The starting design is an 86-residue minibinder that lays its first and third helices against a bacterial ParE-like toxin domain-containing protein. All structures here are computed, and every change in binding reflects a model's assessment of the interface, not a measurement.

Target: MKHFTSPEFWKLYRTLPHSVKDLADKNFSLLKNNPRHPSLHMKKAGRYWSVRVGLHYRAVAVEVLSGLLWFWIGSHEDYNKLMG

Starting design: MNEKEDKSSYTRKIFIAVDLLISFLERMRKKGLSKKEVKRKFKKVLKSISDPEIAVNFLELFEVVEEADFYYEFDVDNFIKKKKNQ

Structure prediction before any mutation:
Amino acid sequence: MKHFTSPEFWKLYRTLPHSVKDLADKNFSLLKNNPRHPSLHMKKAGRYWSVRVGLHYRAVAVEVLSGLLWFWIGSHEDYNKLMG
Amino acid sequence: MNEKEDKSSYTRKIFIAVDLLISFLERMRKKGLSKKEVKRKFKKVLKSISDPEIAVNFLELFEVVEEADFYYEFDVDNFIKKKKNQ
């Protein structure tokens, strides 16, 4: 499975605390090697996919022809407002 | 208003732009249009988007999909190592 990122994803990523950036990097490495790893909590809702980034953050992607396009990363609280 | 409400509103616009793009690509795929025809129709949809934040996100997402489909793959290792810092 291929993974892509949008410019907006990188803008959001740059605003994260350093520790959260490190967790995001580790989780995306896990996506390559073991996408079913339990710590990812990878979930599908319609055309969206999400993974956890630590206890308090999530990253969101959408399915495209060639794989997943990651377009958002932010707090779990903000994620819940959007998906609730 | 406050920063929390502004962030939630902008995040909602990002998701709207994603939905618009994916719906557009699905319609184009069903029609079997050439790359040039898809790009022409994309420009029409882009012009119809009145909210500039939605329009910019719609455009940027399309550019990623266009590049990924035709020229380059991005894998997870490159994602981690090639962060946009410029």
């Amino acid at each position: 499975m291929k993974h892509f990122t949008s410019p907006e994803f990188w803008k959001l990523y740059r605003t994260l605390p350093h520790s959260v950036k490190d967790l995001a990097d580790k989780n995306f490495s896990l996506l390559k090697n073991n996408p079913r790893h339990p710590s990812l909590h990878m979930k599908k809702a319609g055309r969206y996919w999400s993974v956890r980034v630590g206890l308090h953050y999530r990253a969101v992607a959408v399915e495209v022809l060639s794989g997943l396009l990651w377009f958002w990363i932010g707090s779990h609280e903000d994620y819940n407002k959007l998906m609730g | 208003m406050n920063e929390k409400e502004d962030k939630s509103s902008y995040t909602r616009k990002i998701f709207i732009a994603v939905d618009l793009l994916i719906s557009f690509l699905e319609r184009m795929r069903k029609k079997g249009l050439s790359k040039k025809e898809v790009k022409r129709k994309f420009k029409k949809v882009l012009k119809s988007i009145s909210d500039p934040e939605i329009a910019v996100n719609f455009l940027e997402l399309f550019e990623v999909v266009e590049e990924a489909d035709f020229y380059y793959e991005f894998d997870v290792d490159n994602f981690i190592k090639k962060k946009k810092n410029q």

On the binder's first helix, Thr11, Ile14, Phe15 and Val18 cover a largely hydrophobic target surface that includes Tyr48, Val62, Phe71, Trp72 and Leu82. Binder Glu26 forms a salt bridge with target Arg47. On the third helix, Leu61 and Val64 meet target Leu69, while the far end reaches another patch, where binder Phe79 rests against Thr5, Phe9, Trp10 and Phe28. Each mutant is built from the working design, the best so far, and compared with it.

Swapped into the starting design, E60N is predicted to leave binding about the same. Binder Glu60, on the third helix, touches target Pro7 and sits near the like-charged Glu8. Asparagine keeps the Pro7 contact and removes the charge, but relieving that apparent repulsion makes no clear difference here. The edit is set aside.

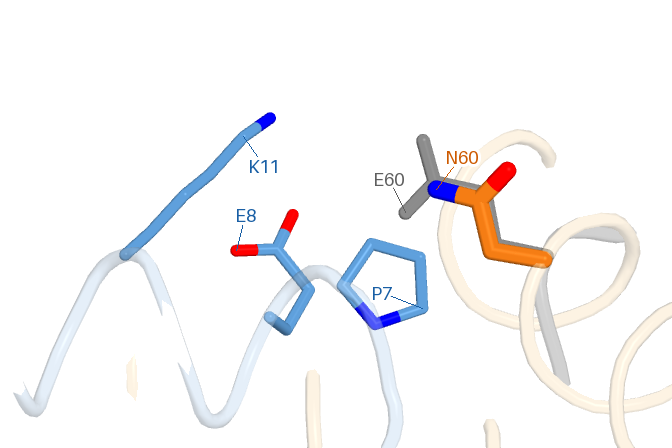
E60N beside target Pro7, Glu8 and Lys11, with the old side chain gray, the new one orange and target residues blue. Only one of the repeated predictions is pictured each time, with dashes for its possible hydrogen bonds; only those that persist from model to model count as bonds in the text.

For this binder, T11N+F79S is predicted to help binding greatly. Asn11 keeps threonine's contacts with target Trp72 and Leu82, and its amide adds a hydrogen bond to Trp72. Ser79 gives up the aromatic patch that Phe79 occupied, so that patch appears dispensable. The new bond may contribute, as may releasing the end of the third helix, but the two edits cannot be separated. Both enter the working design.

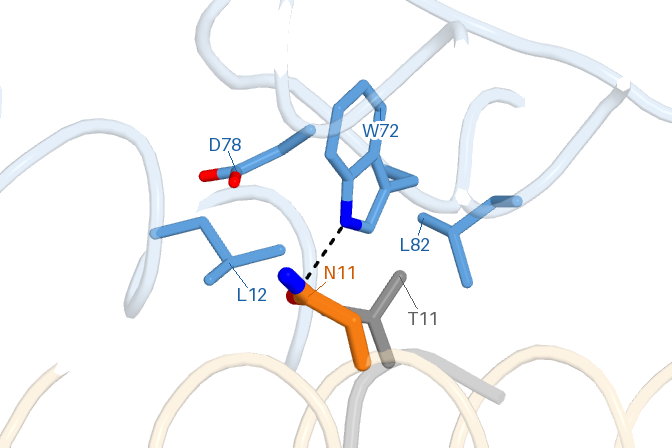
T11N among target Leu12, Trp72, Asp78 and Leu82.

Note on E53T: predicted binding goes up. Neither glutamate nor threonine at this third-helix position makes lasting contact with the target. Binder Glu60 is no longer close to target Glu8, but removing that repulsion directly did little in the starting design, so the contacts do not really explain the gain. The edit is kept.

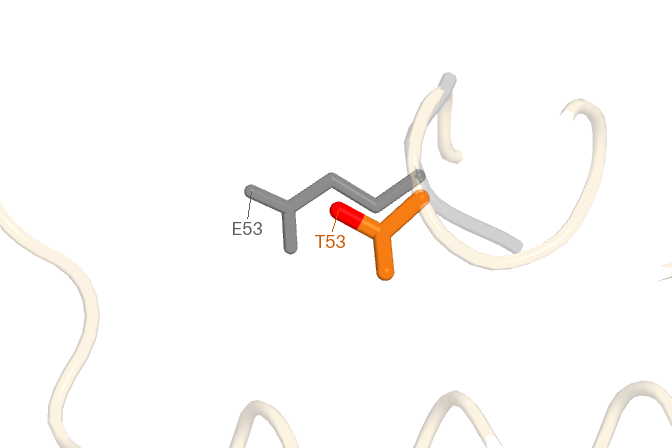
E53T, with no target residue close enough to draw.

Y10F, compared with the working design, is predicted to reduce affinity. Binder Tyr10, on the first helix, lies against target Glu8 and hydrogen-bonds to it. Phenylalanine keeps the ring contact but lacks the hydroxyl, and binder Glu60 moves back near Glu8. A plausible reading is that this target carboxylate loses a polar partner while gaining an acidic neighbor. Tyr10 stays.

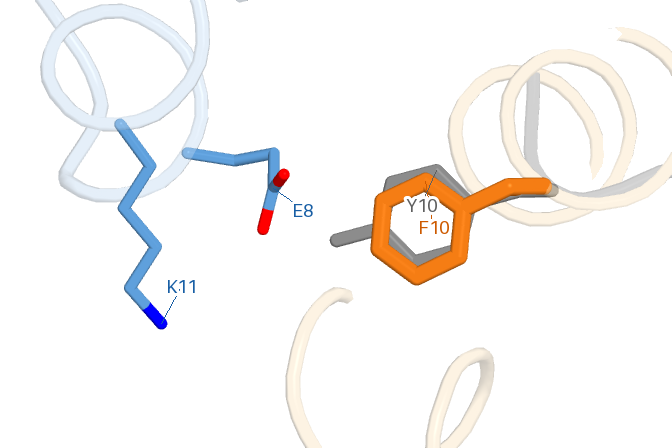
Y10F near target Glu8 and Lys11.

The F15A+K83E mutant severely compromises predicted affinity. Binder Phe15 sits among target Tyr48, Val60, Phe71, Trp72, Leu82 and Met83, whereas alanine only grazes Tyr48 and Leu82. Binder Asn11 also loses touch with Leu82. Lys83 is off the target in the working design, and Glu83 gains contact with Trp10 and a salt bridge to Arg14. Emptying the hydrophobic pocket is the likelier cause, though neither edit is tried alone. Both are dropped.

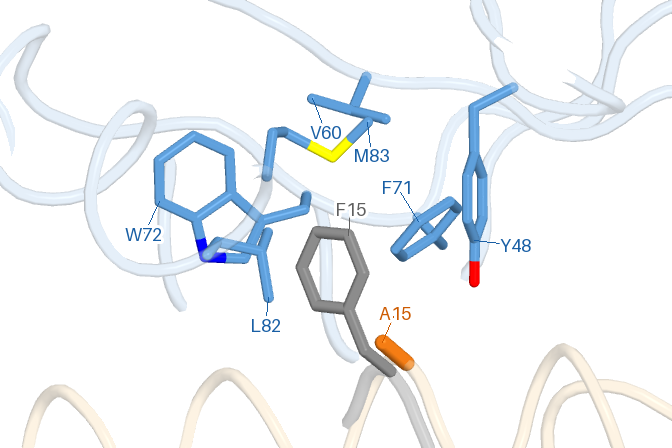
F15A amid target Tyr48, Val60, Phe71, Trp72, Leu82 and Met83.

Placed in the working design, D69Y impairs modelled binding. Binder Asp69, on the third helix, hydrogen-bonds to Ser66 in a target loop. Tyrosine trades that bond for contact with Leu65, while binder Val64 leaves target Leu69 and binder Glu60 again nears Glu8. The bulky ring may be nudging the helix out of position, so Asp69 remains.

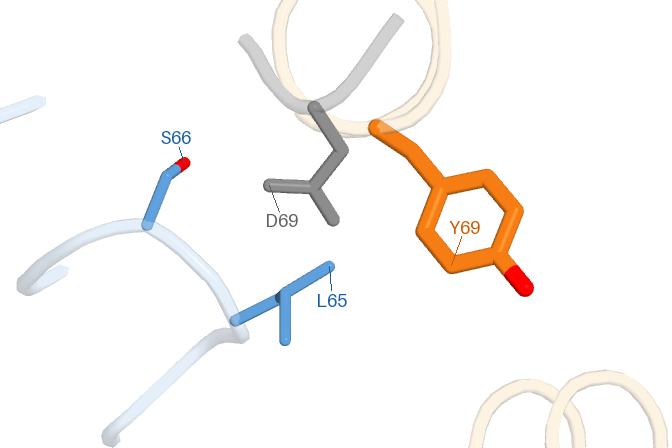
D69Y next to target Leu65 and Ser66.

For this binder, V18M is expected to be binding-neutral. Val18, on the first helix, contacts target Val62 and Phe71, and the longer, flexible methionine reaches Leu69 as well. The site seems to have room for a larger nonpolar side chain without rewarding it. Valine is retained.

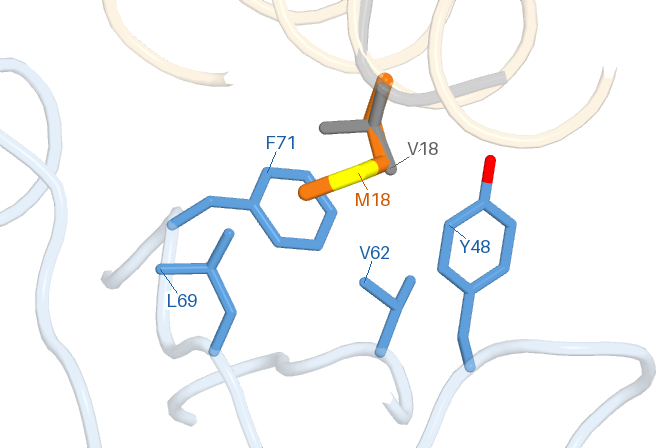
V18M with target Tyr48, Val62, Leu69 and Phe71.

Note on F15W: computed binding goes down. Tryptophan touches the same target residues as binder Phe15, so no lost partner accounts for the drop. Its larger ring system, with a polar NH, may simply fit less comfortably. Together with the alanine mutant, this suggests a pocket sized for phenylalanine, which stays.

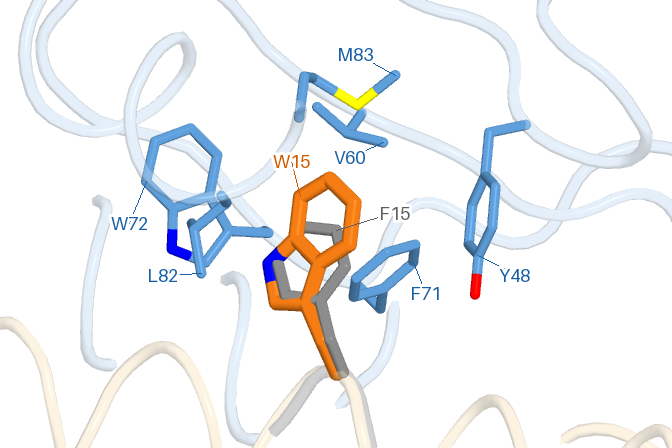
F15W surrounded by target Tyr48, Val60, Phe71, Trp72, Leu82 and Met83.

I22Q+E73W+D77W is predicted to reduce affinity sharply. Gln22 keeps the contacts that binder Ile22 makes with target Arg47 and Val62 and adds a hydrogen bond to Arg47, but it puts a polar amide against a nonpolar valine. On the third helix, Trp73 loses glutamate's contact with target Lys2, and Trp77, like the aspartate before it, finds no partner. Misplaced polarity or unpaired bulky rings could be responsible. None of these edits is kept.

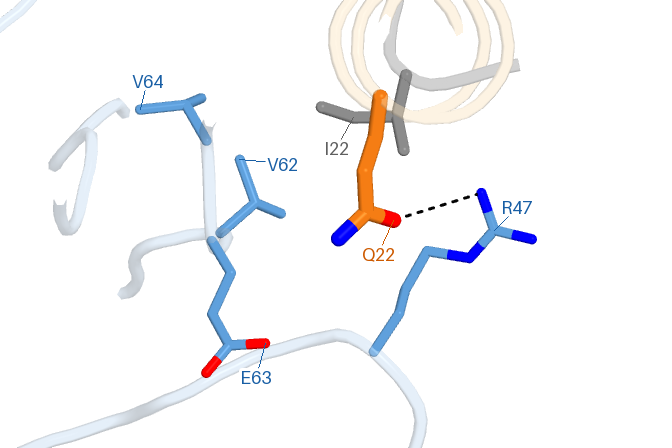
I22Q alongside target Arg47, Val62, Glu63 and Val64.

The S23D+N57A+E60N mutant boosts predicted affinity. Binder Ser23 only brushes target Arg47, whereas Asp23 forms a salt bridge with it, and nearby Asp19 gains a backbone hydrogen bond to the same arginine. On the third helix, Ala57 keeps asparagine's contact with target Glu8. Asn60 now hydrogen-bonds to Glu8, while binder Tyr10 leaves it for Leu12. E60N alone was neutral in an earlier background, so the gain may come from its companions or from the combination. All three join the working design.

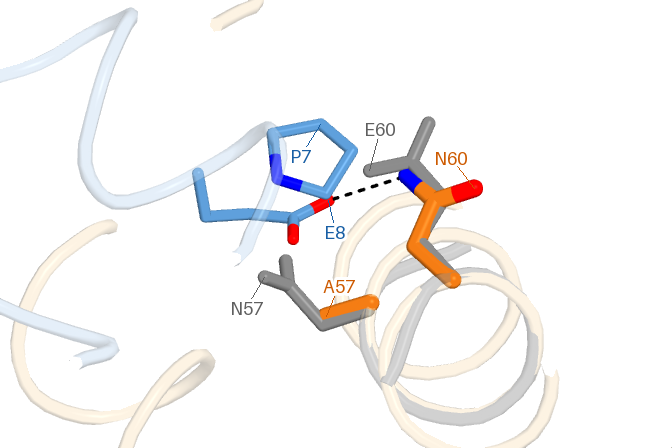
E60N and N57A by target Pro7 and Glu8.

Introduced together, Y10F+L33M+F74K do not appreciably alter predicted binding. Binder Tyr10 now touches target Leu12, and phenylalanine contacts Glu8 and Lys11 too. Loop position 33 and third-helix position 74 are off the target before and after, and binder Asp69 loses its bond to Ser66. Unlike in the earlier Y10F mutant, the hydroxyl has no bond to Glu8 to lose, which may explain the tolerance. The working design stands.

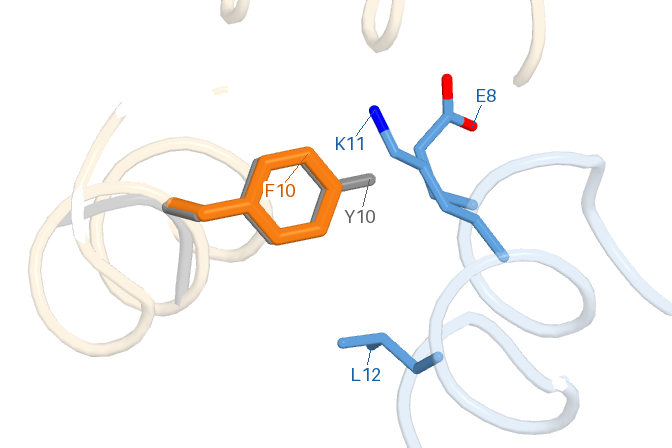
Y10F facing target Glu8, Lys11 and Leu12.

For this binder, V18A+L61M+F70R comes out neutral in the predictions. Ala18 keeps target Phe71 but loses Val62, while Met61 adds Phe71 to leucine's contact with Leu69. Position 70 stays clear of the target. Binder Ala68 loses a backbone hydrogen bond to Ser66, and Asp69 parts from Leu65. The longer methionine might offset the smaller alanine, or both sites may simply be forgiving. The edits are not adopted.

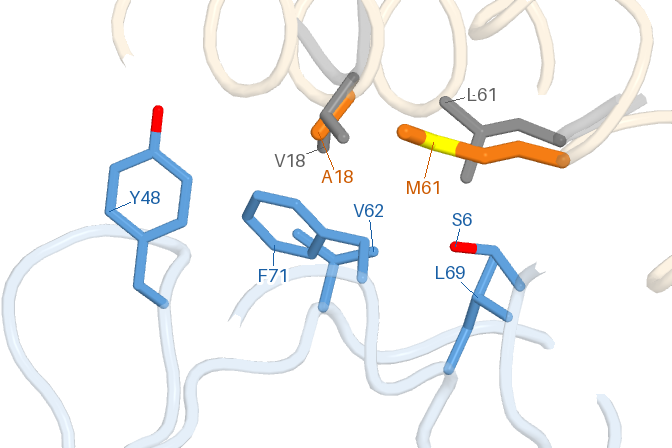
L61M and V18A among target Ser6, Tyr48, Val62, Leu69 and Phe71.

Note on L61M alone: predicted binding stays put. Binder Met61 holds on to target Leu69 and extends to Glu8 and Phe71. As at position 18, a wider reach brings no clear benefit, suggesting that leucine already supplies the hydrophobic contact needed here. Leu61 remains.

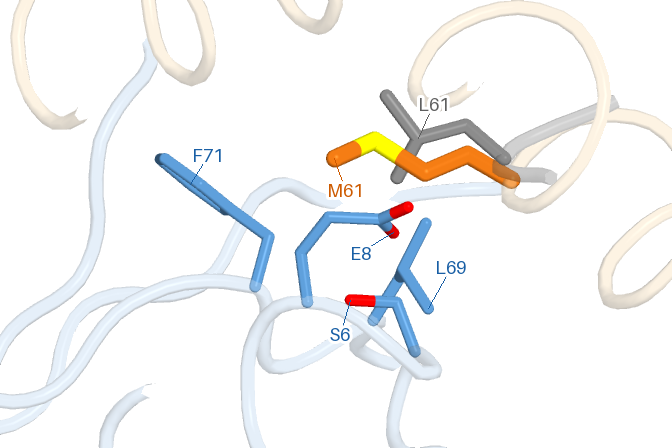
L61M near target Ser6, Glu8, Leu69 and Phe71.

N11M+V18A+V64A, compared with the working design, is predicted to lower affinity. Binder Met11 touches target Leu12, Trp72 and Asp78, but gives up asparagine's hydrogen bond to Trp72 and its contact with Leu82. Ala18 trades Val62 for Tyr48, and Ala64 still meets Leu69. The bonds from binder Asp19 to Arg47 through the backbone and from Asp69 to Ser66 also disappear. Since V18A was tolerated in another combination, losing Asn11 is a reasonable suspect, although thinner packing from the paired alanines could matter too. The mutant is discarded.

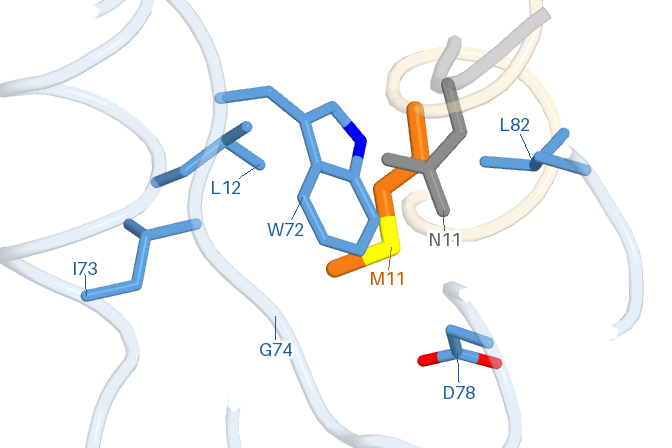
N11M beside target Leu12, Trp72, Asp78 and Leu82.

The M1Q edit spares predicted affinity. The binder's N-terminal residue makes no persistent contact with the target as either methionine or glutamine, so its polarity presumably matters little to the interface. Met1 is left in place.

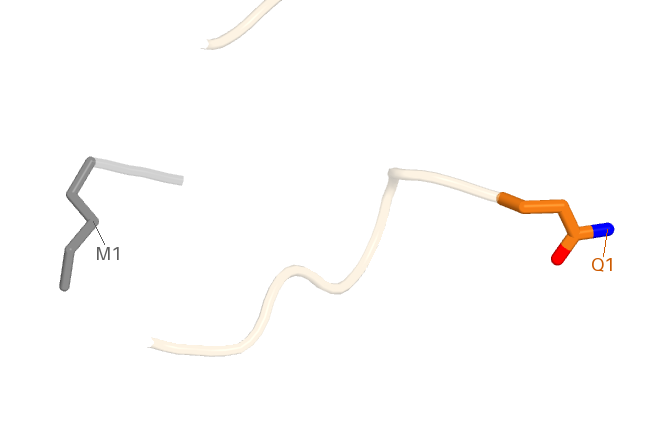
M1Q, with the old binder laid onto the new pose and no target residue near enough to draw.

Swapped into the working design, R12Y+R29G+N60R weakens modelled binding. On the first helix, Tyr12 firms up arginine's faint contact with target Leu82 and hydrogen-bonds to the backbone of Lys81. Gly29 loses a marginal contact with Leu65, and glycine tends to destabilize helices. Arg60 still touches target Pro7 and Glu8 but loses asparagine's hydrogen bond and forms no salt bridge, despite its complementary charge. The individual effects are unresolved, and none of the edits is carried forward.

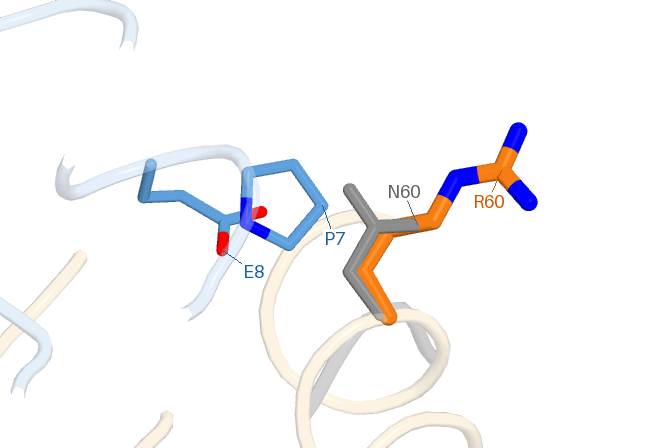
N60R next to target Pro7 and Glu8.

The best design overall carries T11N+S23D+E53T+N57A+E60N+F79S. It is predicted to bind far better than the starting design, with a confidently modelled interface.

Final design: MNEKEDKSSYNRKIFIAVDLLIDFLERMRKKGLSKKEVKRKFKKVLKSISDPTIAVAFLNLFEVVEEADFYYEFDVDNSIKKKKNQ

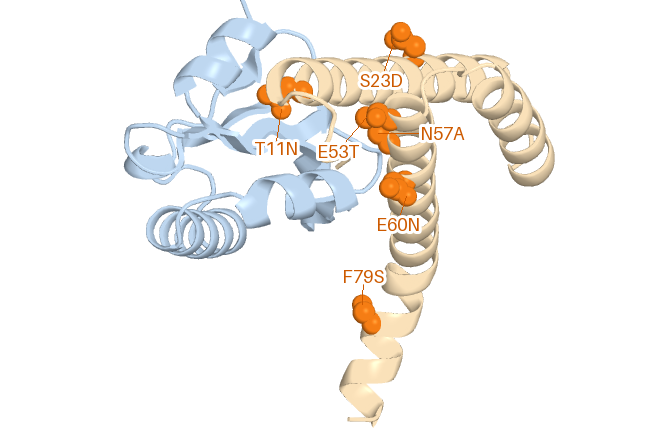
The whole final complex, with the target pale blue, the binder pale orange and the side chains that differ from the start shown as orange spheres.

The predictions favor a binder whose first helix fills the target's hydrophobic pocket around Tyr48, Phe71, Trp72 and Leu82. Binder position 15 suits phenylalanine best among the residues tried, with Ile14, Val18 and Ile22 providing nonpolar contact alongside. At the pocket's rim, the favored design has Asn11 hydrogen-bonding to target Trp72, and the acidic Asp19, Asp23 and Glu26 gathered around target Arg47. Both Asn11 and Asp23 arrived with other edits, so their individual worth is inferred.

On the third helix, the predictions favor nonpolar residues at 61 and 64 against target Leu69, and aspartate over tyrosine at 69, beside Ser66. Target Glu8 appears to prefer a neutral hydrogen-bond donor, first binder Tyr10 and later Asn60. Threonine is favored over glutamate at 53, for reasons the contacts leave unclear, and the aromatic contact at 79 can be given up. The changes to avoid are shrinking or enlarging Phe15 and removing a hydrogen bond to Glu8 or Trp72 without a replacement, with weaker evidence against a polar residue at 22. Extra reach at 18 or 61 brings no predicted gain.